The starting design is a 119-residue nanobody modelled against an SseB N-terminal domain-containing protein from Cellulomonadaceae.

Target: MSFDVFAQRFVGGEPAEAENGVLSELLAPHLMRVESESDFAELHFDDGTADFYGVAEPGTGFMVNHVSGQLAWELFVRMASAGDMALMAPGVPTMIFSEEVRQHLPEGLAEDAVVLSSGADILRTFANA

Starting design: EVQLLESGGGEVQPGGSLRLSCAASGFTISTSFMSWYRQAPGKQREWVSHISLGGKTFYAESVKGRFTISRDNAKNTLYLQMSSLRAEDTAVYYCARLPPLSPSNEEVWGQGTLVTVKP

Co-folded model of the target and the binder:
């Protein structure tokens, strides 16, 4: 199974919206191709690419897949950190980027969530899956 | 017991439409991440569509504009409305509860329903 990674902010155990502006600013330097009707962007990095879904309003949630290289994961860490978002994928624990976020997760996610700080941490989590 | 049961597959002509259903039991889909995946013969299972807890929907590029994911919370049922079907859409379609809510709330897959788009 490939890693399809979903991002969502939670408040009080419920889905919540993060600020779109800061997330869109983080995405902007990496946009290679944007298909607005599909809410899709292909992202470019010096060492790879990524498919990004939710480009119009990333604070409401986004999904990434077909990620290559390492630099994309550093971007996704910065985005999740800025939006207080959890990253979730099949077969791995829920990934959060500050301990404070844990209290906002649904109980099913909070118990086993891991606090990470880098794209390398994400890649190590995938490797251990 | 947690279960997912897909239905609605069958044979269809190119350009046709089908609606797949995924009845859930043992858990509530409105508080779960739900996805559709598909697997064509000889290929790896691939992501098709996802609906988040907040109701935001996502679609693989290959199906965007042609497929619509939805749920009926009263019936505890997930749907995939497929239109403008093409031969490359031929696959077994699976609904799934994923990503999981926790290690103890494991991912769950249905047994699949076959969609065949005639050449």

Numbering is sequential along each chain, not by an antibody scheme. The binder's Phe33, Trp47, His50 and Phe58 cover a surface that includes target Phe6, Tyr53, Met63 and Met88. Binder Lys56 hydrogen-bonds to the region around target Thr60, while CDR3 runs past target Pro90, Gly108 and Leu109. Every structure and effect on binding here comes from computation, not experiment. Each step mutates the incumbent, the best binder so far.

## Step 1: positions 102 and 103

Do serine 102 to valine and proline 103 to lysine make a stronger or weaker predicted binder? Neither, so the incumbent stays. Val102 trades a backbone hydrogen bond with target Gly108 for packing against target Pro93. Position 103 loses target Asp112, while binder Trp47 picks up target Asp4, so gains may offset losses.

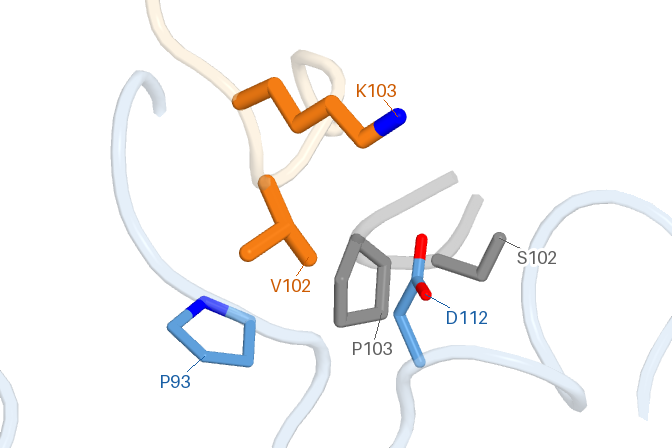
Serine 102 to valine and proline 103 to lysine, with old side chains gray, new ones orange, and target Pro93 and Asp112 blue. Dashes in these pictures mark polar contacts in a single prediction; the text counts only contacts that most of the models share.

## Step 2: positions 35 and 50

Is it true that serine 35 to valine with histidine 50 to valine leaves predicted binding unaffected? Yes, essentially, and neither is kept. Both valines rest against target Phe6, and binder Pro99 reaches target Leu109. Binder His50 already covers Phe6, so extra nonpolar contact may add little.

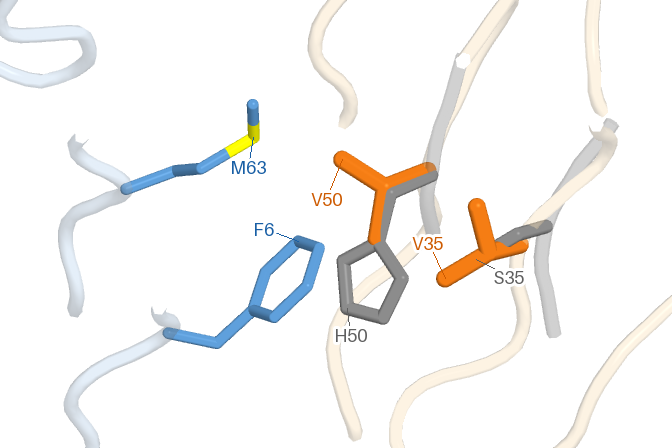
Serine 35 and histidine 50 to valine, with target Phe6 and Met63.

## Step 3: position 101

Does leucine 101 to asparagine tend to improve or spoil modelled binding? It seems to do neither, and is dropped. A backbone hydrogen bond to target Leu109 dwindles to a faint contact, suggesting that this bond is dispensable.

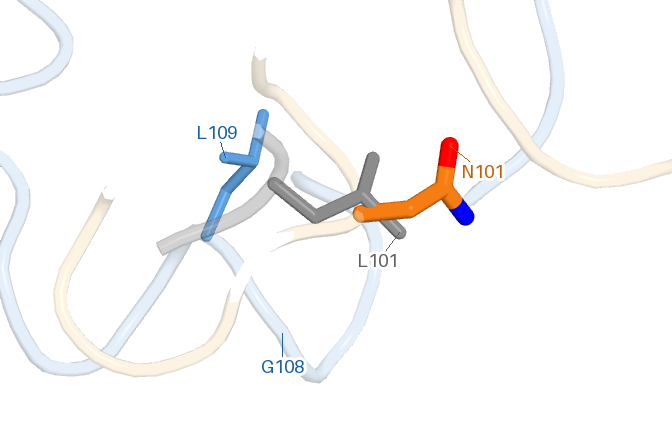
Leucine 101 to asparagine, with target Gly108 and Leu109.

## Step 4: position 56

Is the lysine 56 to glutamine variant predicted to bind more strongly or more weakly than the incumbent? More weakly. Glutamine keeps the hydrogen bond to target Thr60 but loses the packing there and the bonds to the backbone of target Glu57 and Gly61. Lysine's reach and positive charge probably suit this acidic neighborhood better.

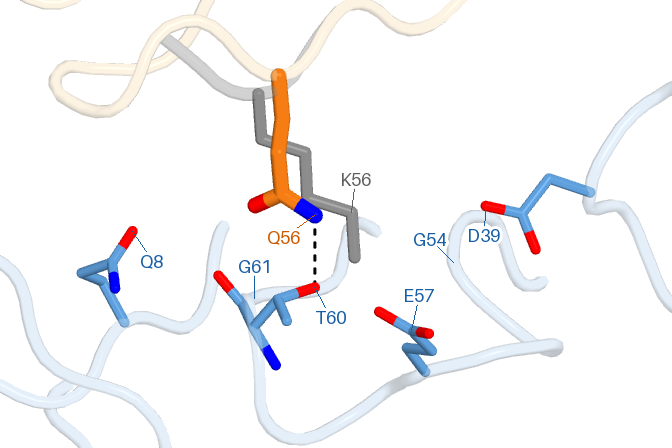
Lysine 56 to glutamine, with target Asp39, Glu57, Thr60 and Gly61.

## Step 5: position 50

Would histidine 50 to isoleucine leave binding unaffected? No, predicted binding drops. Histidine lies against target Phe6, but the variant cannot be placed reliably, so its contacts offer no explanation. Valine is tolerated in step 2, making loss of the ring alone an unlikely cause.

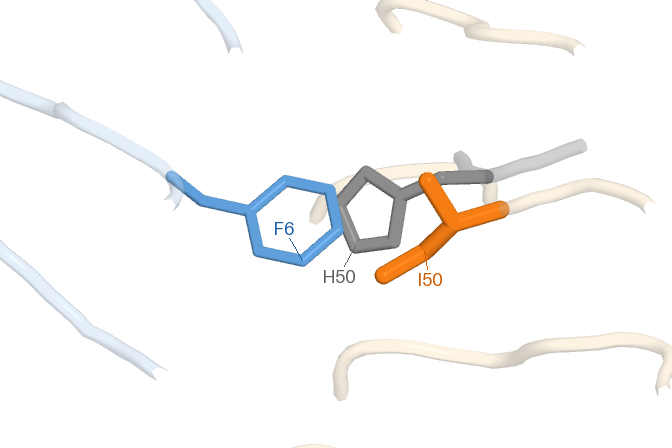
Histidine 50 to isoleucine, with target Phe6.

## Step 6: positions 54 and 101

Do glycine 54 to serine and leucine 101 to valine help or harm computed binding? They help, and the variant becomes the incumbent. The contacts do not show why: position 54 loses its light touch on target Pro15, and Val101 only grazes target Gly108 and Leu109, without the earlier backbone bond. This step alone cannot credit either mutation.

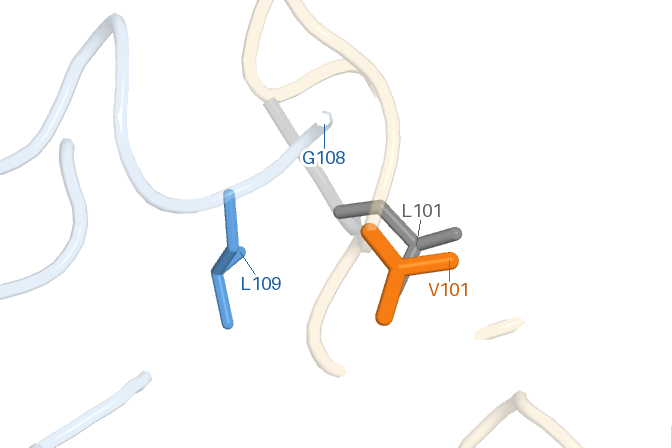
Leucine 101 to valine, with target Gly108 and Leu109.

## Step 7: position 103

Does proline 103 to lysine alone give a stronger or weaker binder? It is predicted to be on par with the incumbent, which stays. Proline skims target Gly108, Glu111 and Asp112, whereas lysine hydrogen-bonds to the backbone of target Asn128. Pinning down a flexible side chain may cost what that bond earns.

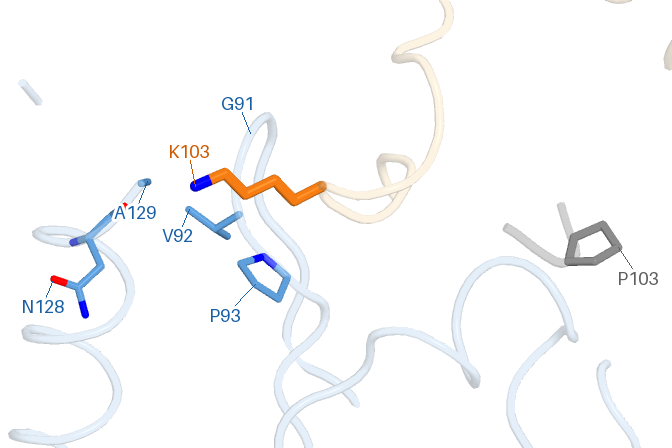
Proline 103 to lysine, with target Pro93 and Asn128.

## Step 8: positions 101 and 103

Is modelled binding unchanged by valine 101 to glutamate with proline 103 to lysine? Essentially yes, and both are dropped. Lys103 now lies against target Glu111, while Glu101 loses target Leu109 and merely brushes target Gly108. Charges at this loose edge may remain largely solvated.

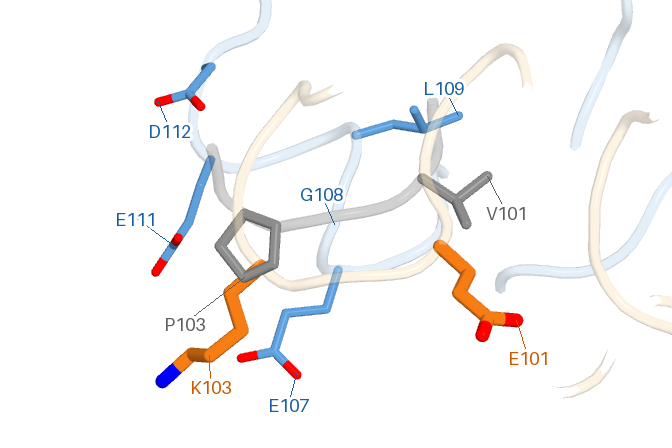
Valine 101 to glutamate and proline 103 to lysine, with target Gly108, Leu109 and Glu111.

## Step 9: position 59

Does tyrosine 59 to arginine improve or spoil predicted binding? Apparently neither, so the incumbent holds. Both side chains only just reach target Tyr53, probably too marginally for the swap from ring to charge to matter.

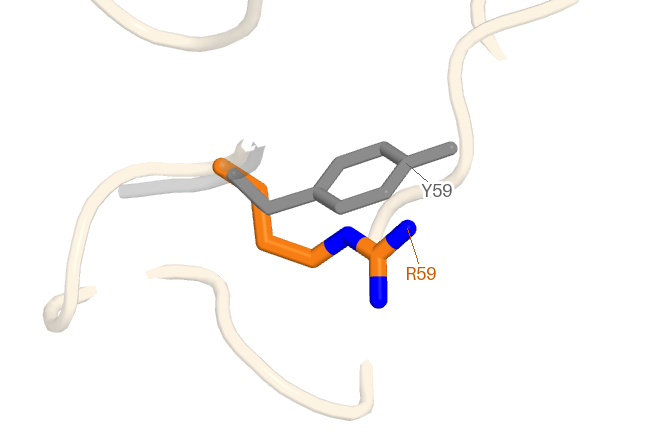
Tyrosine 59 to arginine, with no target residue close enough to draw.

## Step 10: position 102

Is serine 102 to threonine expected to strengthen or weaken binding? Neither, and serine stays. Threonine retains a faint contact with target Gly108 but not with target Asp112, which gains a hydrogen bond from binder Asn105. Such a bond may simply replace one to water.

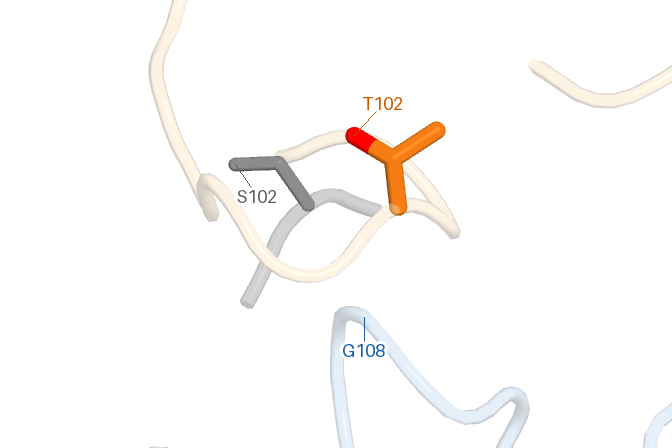
Serine 102 to threonine, with target Gly108.

## Step 11: position 99

Is it true that proline 99 to valine leaves computed binding as it is? Yes, roughly, and proline stays. Packing shifts from target Phe6 and Met88 to target Leu109, plausibly an even exchange of nonpolar contacts.

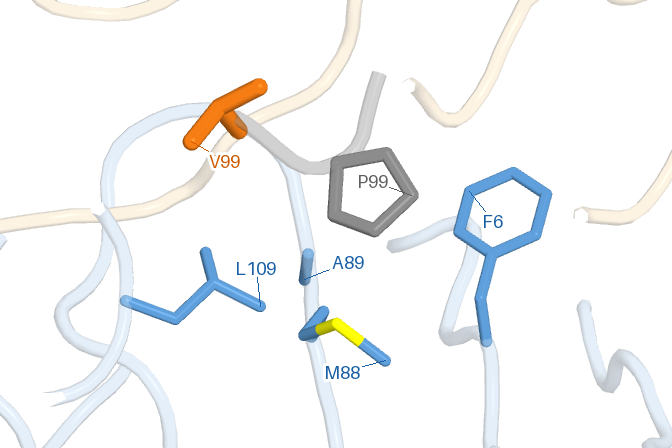
Proline 99 to valine, with target Phe6, Met88 and Leu109.

## Step 12: position 33

Does phenylalanine 33 to leucine tend to improve or spoil binding? It is predicted to improve it, giving a new incumbent. Leucine keeps target Met88 and exchanges target Gln8 and Phe10 for Phe6. Binder Leu53 gains target Gln8 and binder Phe58 gains target Asp39, though binder Lys56 loses its bond to target Gly61. The smaller hydrophobic side chain may let its neighbors settle more snugly on the target's strands.

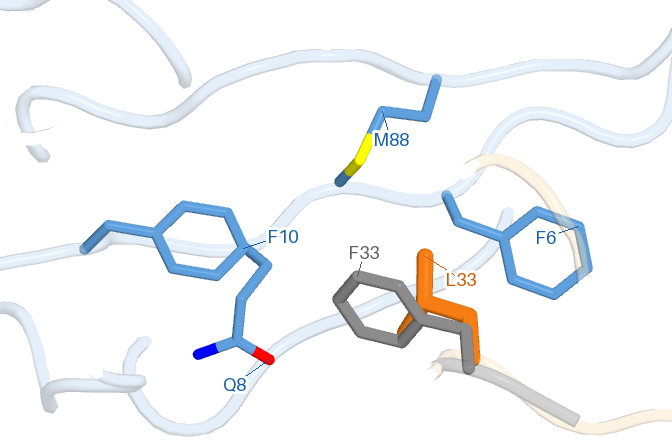
Phenylalanine 33 to leucine, with target Phe6, Gln8, Phe10 and Met88.

## Step 13: position 58

Is the phenylalanine 58 to proline variant a stronger or weaker predicted binder? Weaker. Phenylalanine spans target Asp39, Tyr53 and Gly54, of which proline keeps only Tyr53. Binder Leu33 also loses target Met88, although binder Ser54 gains target Thr60. Proline offers less surface and may distort the backbone.

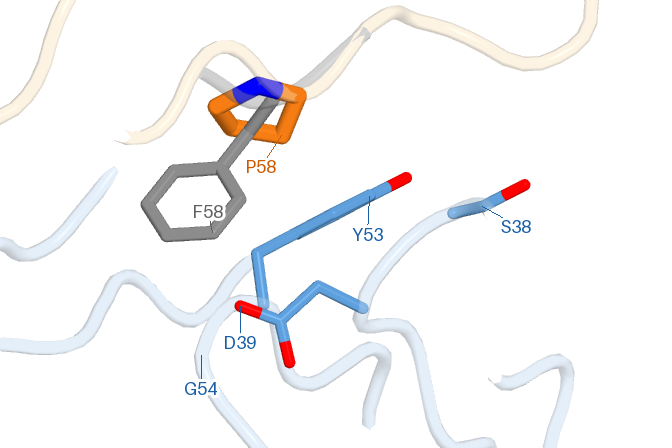
Phenylalanine 58 to proline, with target Asp39, Tyr53 and Gly54.

## Step 14: positions 53 and 58

Would leucine 53 to isoleucine with phenylalanine 58 to leucine leave binding unaffected? No, modelled binding falls sharply. Ile53 keeps target Pro15 but loses target Gln8 and Phe10, and Leu58 loses target Gly54, while binder Lys56 regains its bond to target Gly61. Both replacements are hydrophobic, so shape seems to matter, but neither can be blamed alone.

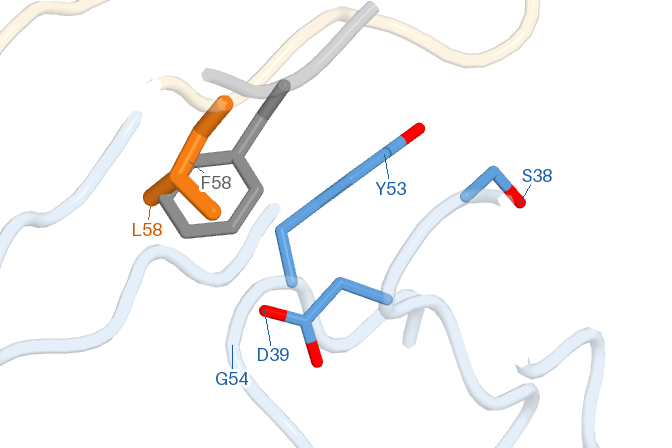
Phenylalanine 58 to leucine, with target Asp39, Tyr53 and Gly54.

## Step 15: positions 59 and 100

Do tyrosine 59 to tryptophan and proline 100 to methionine help or harm predicted binding? They harm it greatly. Position 59 still grazes target Tyr53, and position 100 loses only a slight touch on target Leu109, too little to explain the fall. Tryptophan's bulk or a loop loosened without proline could be responsible.

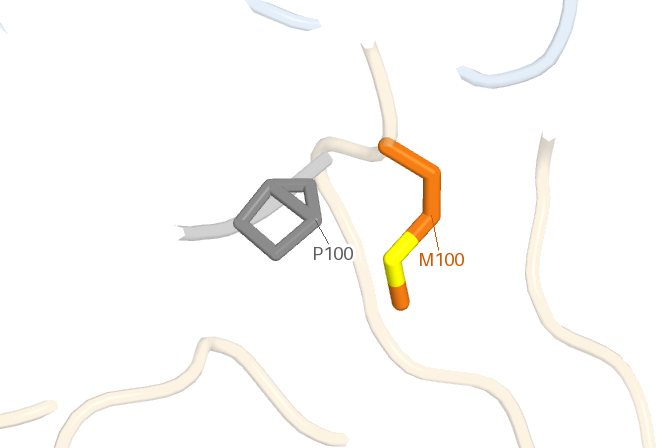
Proline 100 to methionine, with no target residue near enough to draw.

## Step 16: position 54

Does serine 54 to glycine make a stronger or weaker binder than the incumbent? Far weaker, by prediction. A light contact moves from target Thr60 to target Pro15, and binder Lys56 even regains bonds to the backbone of target Glu57 and Gly61, so contacts do not explain the loss. This reversal isolates one mutation from step 6: serine matters here, perhaps because it restrains CDR2 more than glycine does.

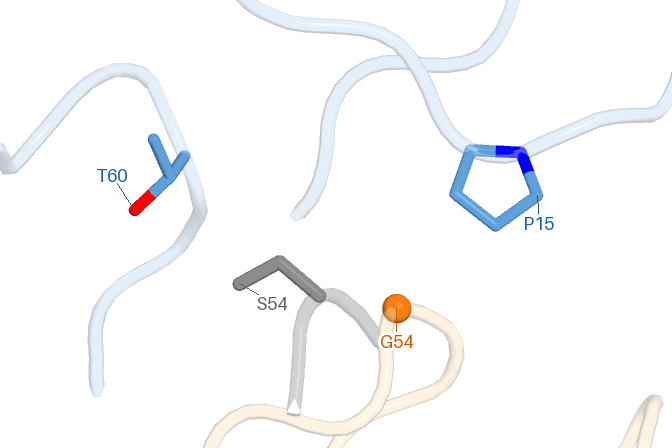
Serine 54 to glycine, with target Pro15 and Thr60.

## Step 17: position 103

Is this incumbent's binding unaffected by proline 103 to lysine? No, it is computed to drop. One marginal contact, with target Gly108, gives way to another, with target Asp112. That does not explain why a mutation neutral in step 7 now hurts, though the background differs by binder Leu33.

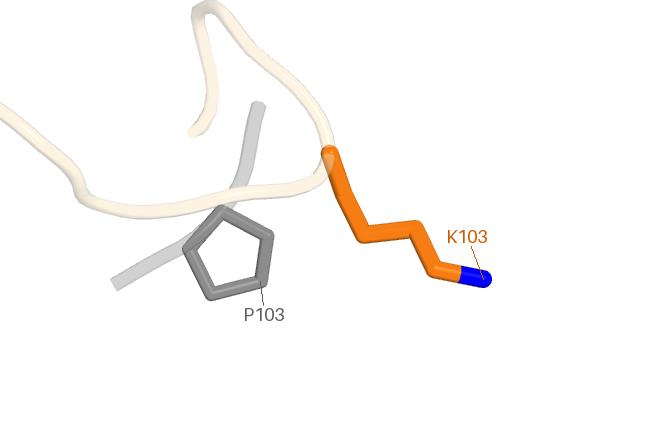
Proline 103 to lysine, with no target residue close enough to show.

## Step 18: positions 35 and 105

Do serine 35 to phenylalanine and asparagine 105 to glutamine improve or spoil modelled binding? They spoil it badly. Phe35 presses on target Phe6, which serine only brushes, and binder His50 gains target Met63. Gln105 loses faint contacts with target Val92 and Pro93. A large ring may crowd a site that tolerates valine, but the two mutations are not tested separately.

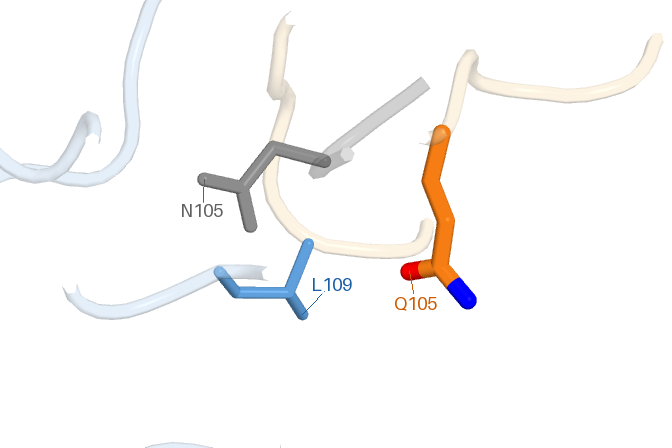
Asparagine 105 to glutamine, with target Leu109.

## What the target favors

The best design comes from step 12 and carries phenylalanine 33 to leucine, glycine 54 to serine and leucine 101 to valine. It is predicted to bind far better than the start, with moderate confidence in the modelled interface.

Final design: EVQLLESGGGEVQPGGSLRLSCAASGFTISTSLMSWYRQAPGKQREWVSHISLSGKTFYAESVKGRFTISRDNAKNTLYLQMSSLRAEDTAVYYCARLPPVSPSNEEVWGQGTLVTVKP

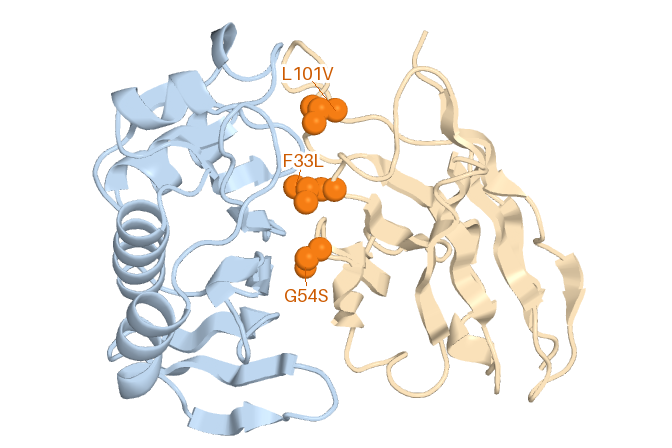
The final complex, with the target pale blue, the binder pale orange and the mutated side chains as orange spheres.

The predictions favor well-fitted nonpolar coverage of the target's strands: binder Leu33 on target Phe6 and Met88, binder Leu53 on target Gln8, Phe10 and Pro15, and the binder's aromatic Trp47 and Phe58 around target Tyr53. Binder His50, Leu98 and Pro99 complete this patch. They also favor serine over glycine at binder position 54, and lysine at 56, which ends up in salt bridges with target Asp39 and Glu57. Untested polar links join binder Tyr37, Lys64 and Glu107 to target Asp4, Glu35 and Gly91, respectively.

In the binder, the predictions disfavor isoleucine at 50, glutamine at 56 and proline at 58, and lysine at 103 never helps. They strongly disfavor three pairs: Ile53 with Leu58, Trp59 with Met100, and Phe35 with Gln105. New contacts at the edge of CDR3 bring little predicted gain, so the fit of the central patch and CDR2 comes first.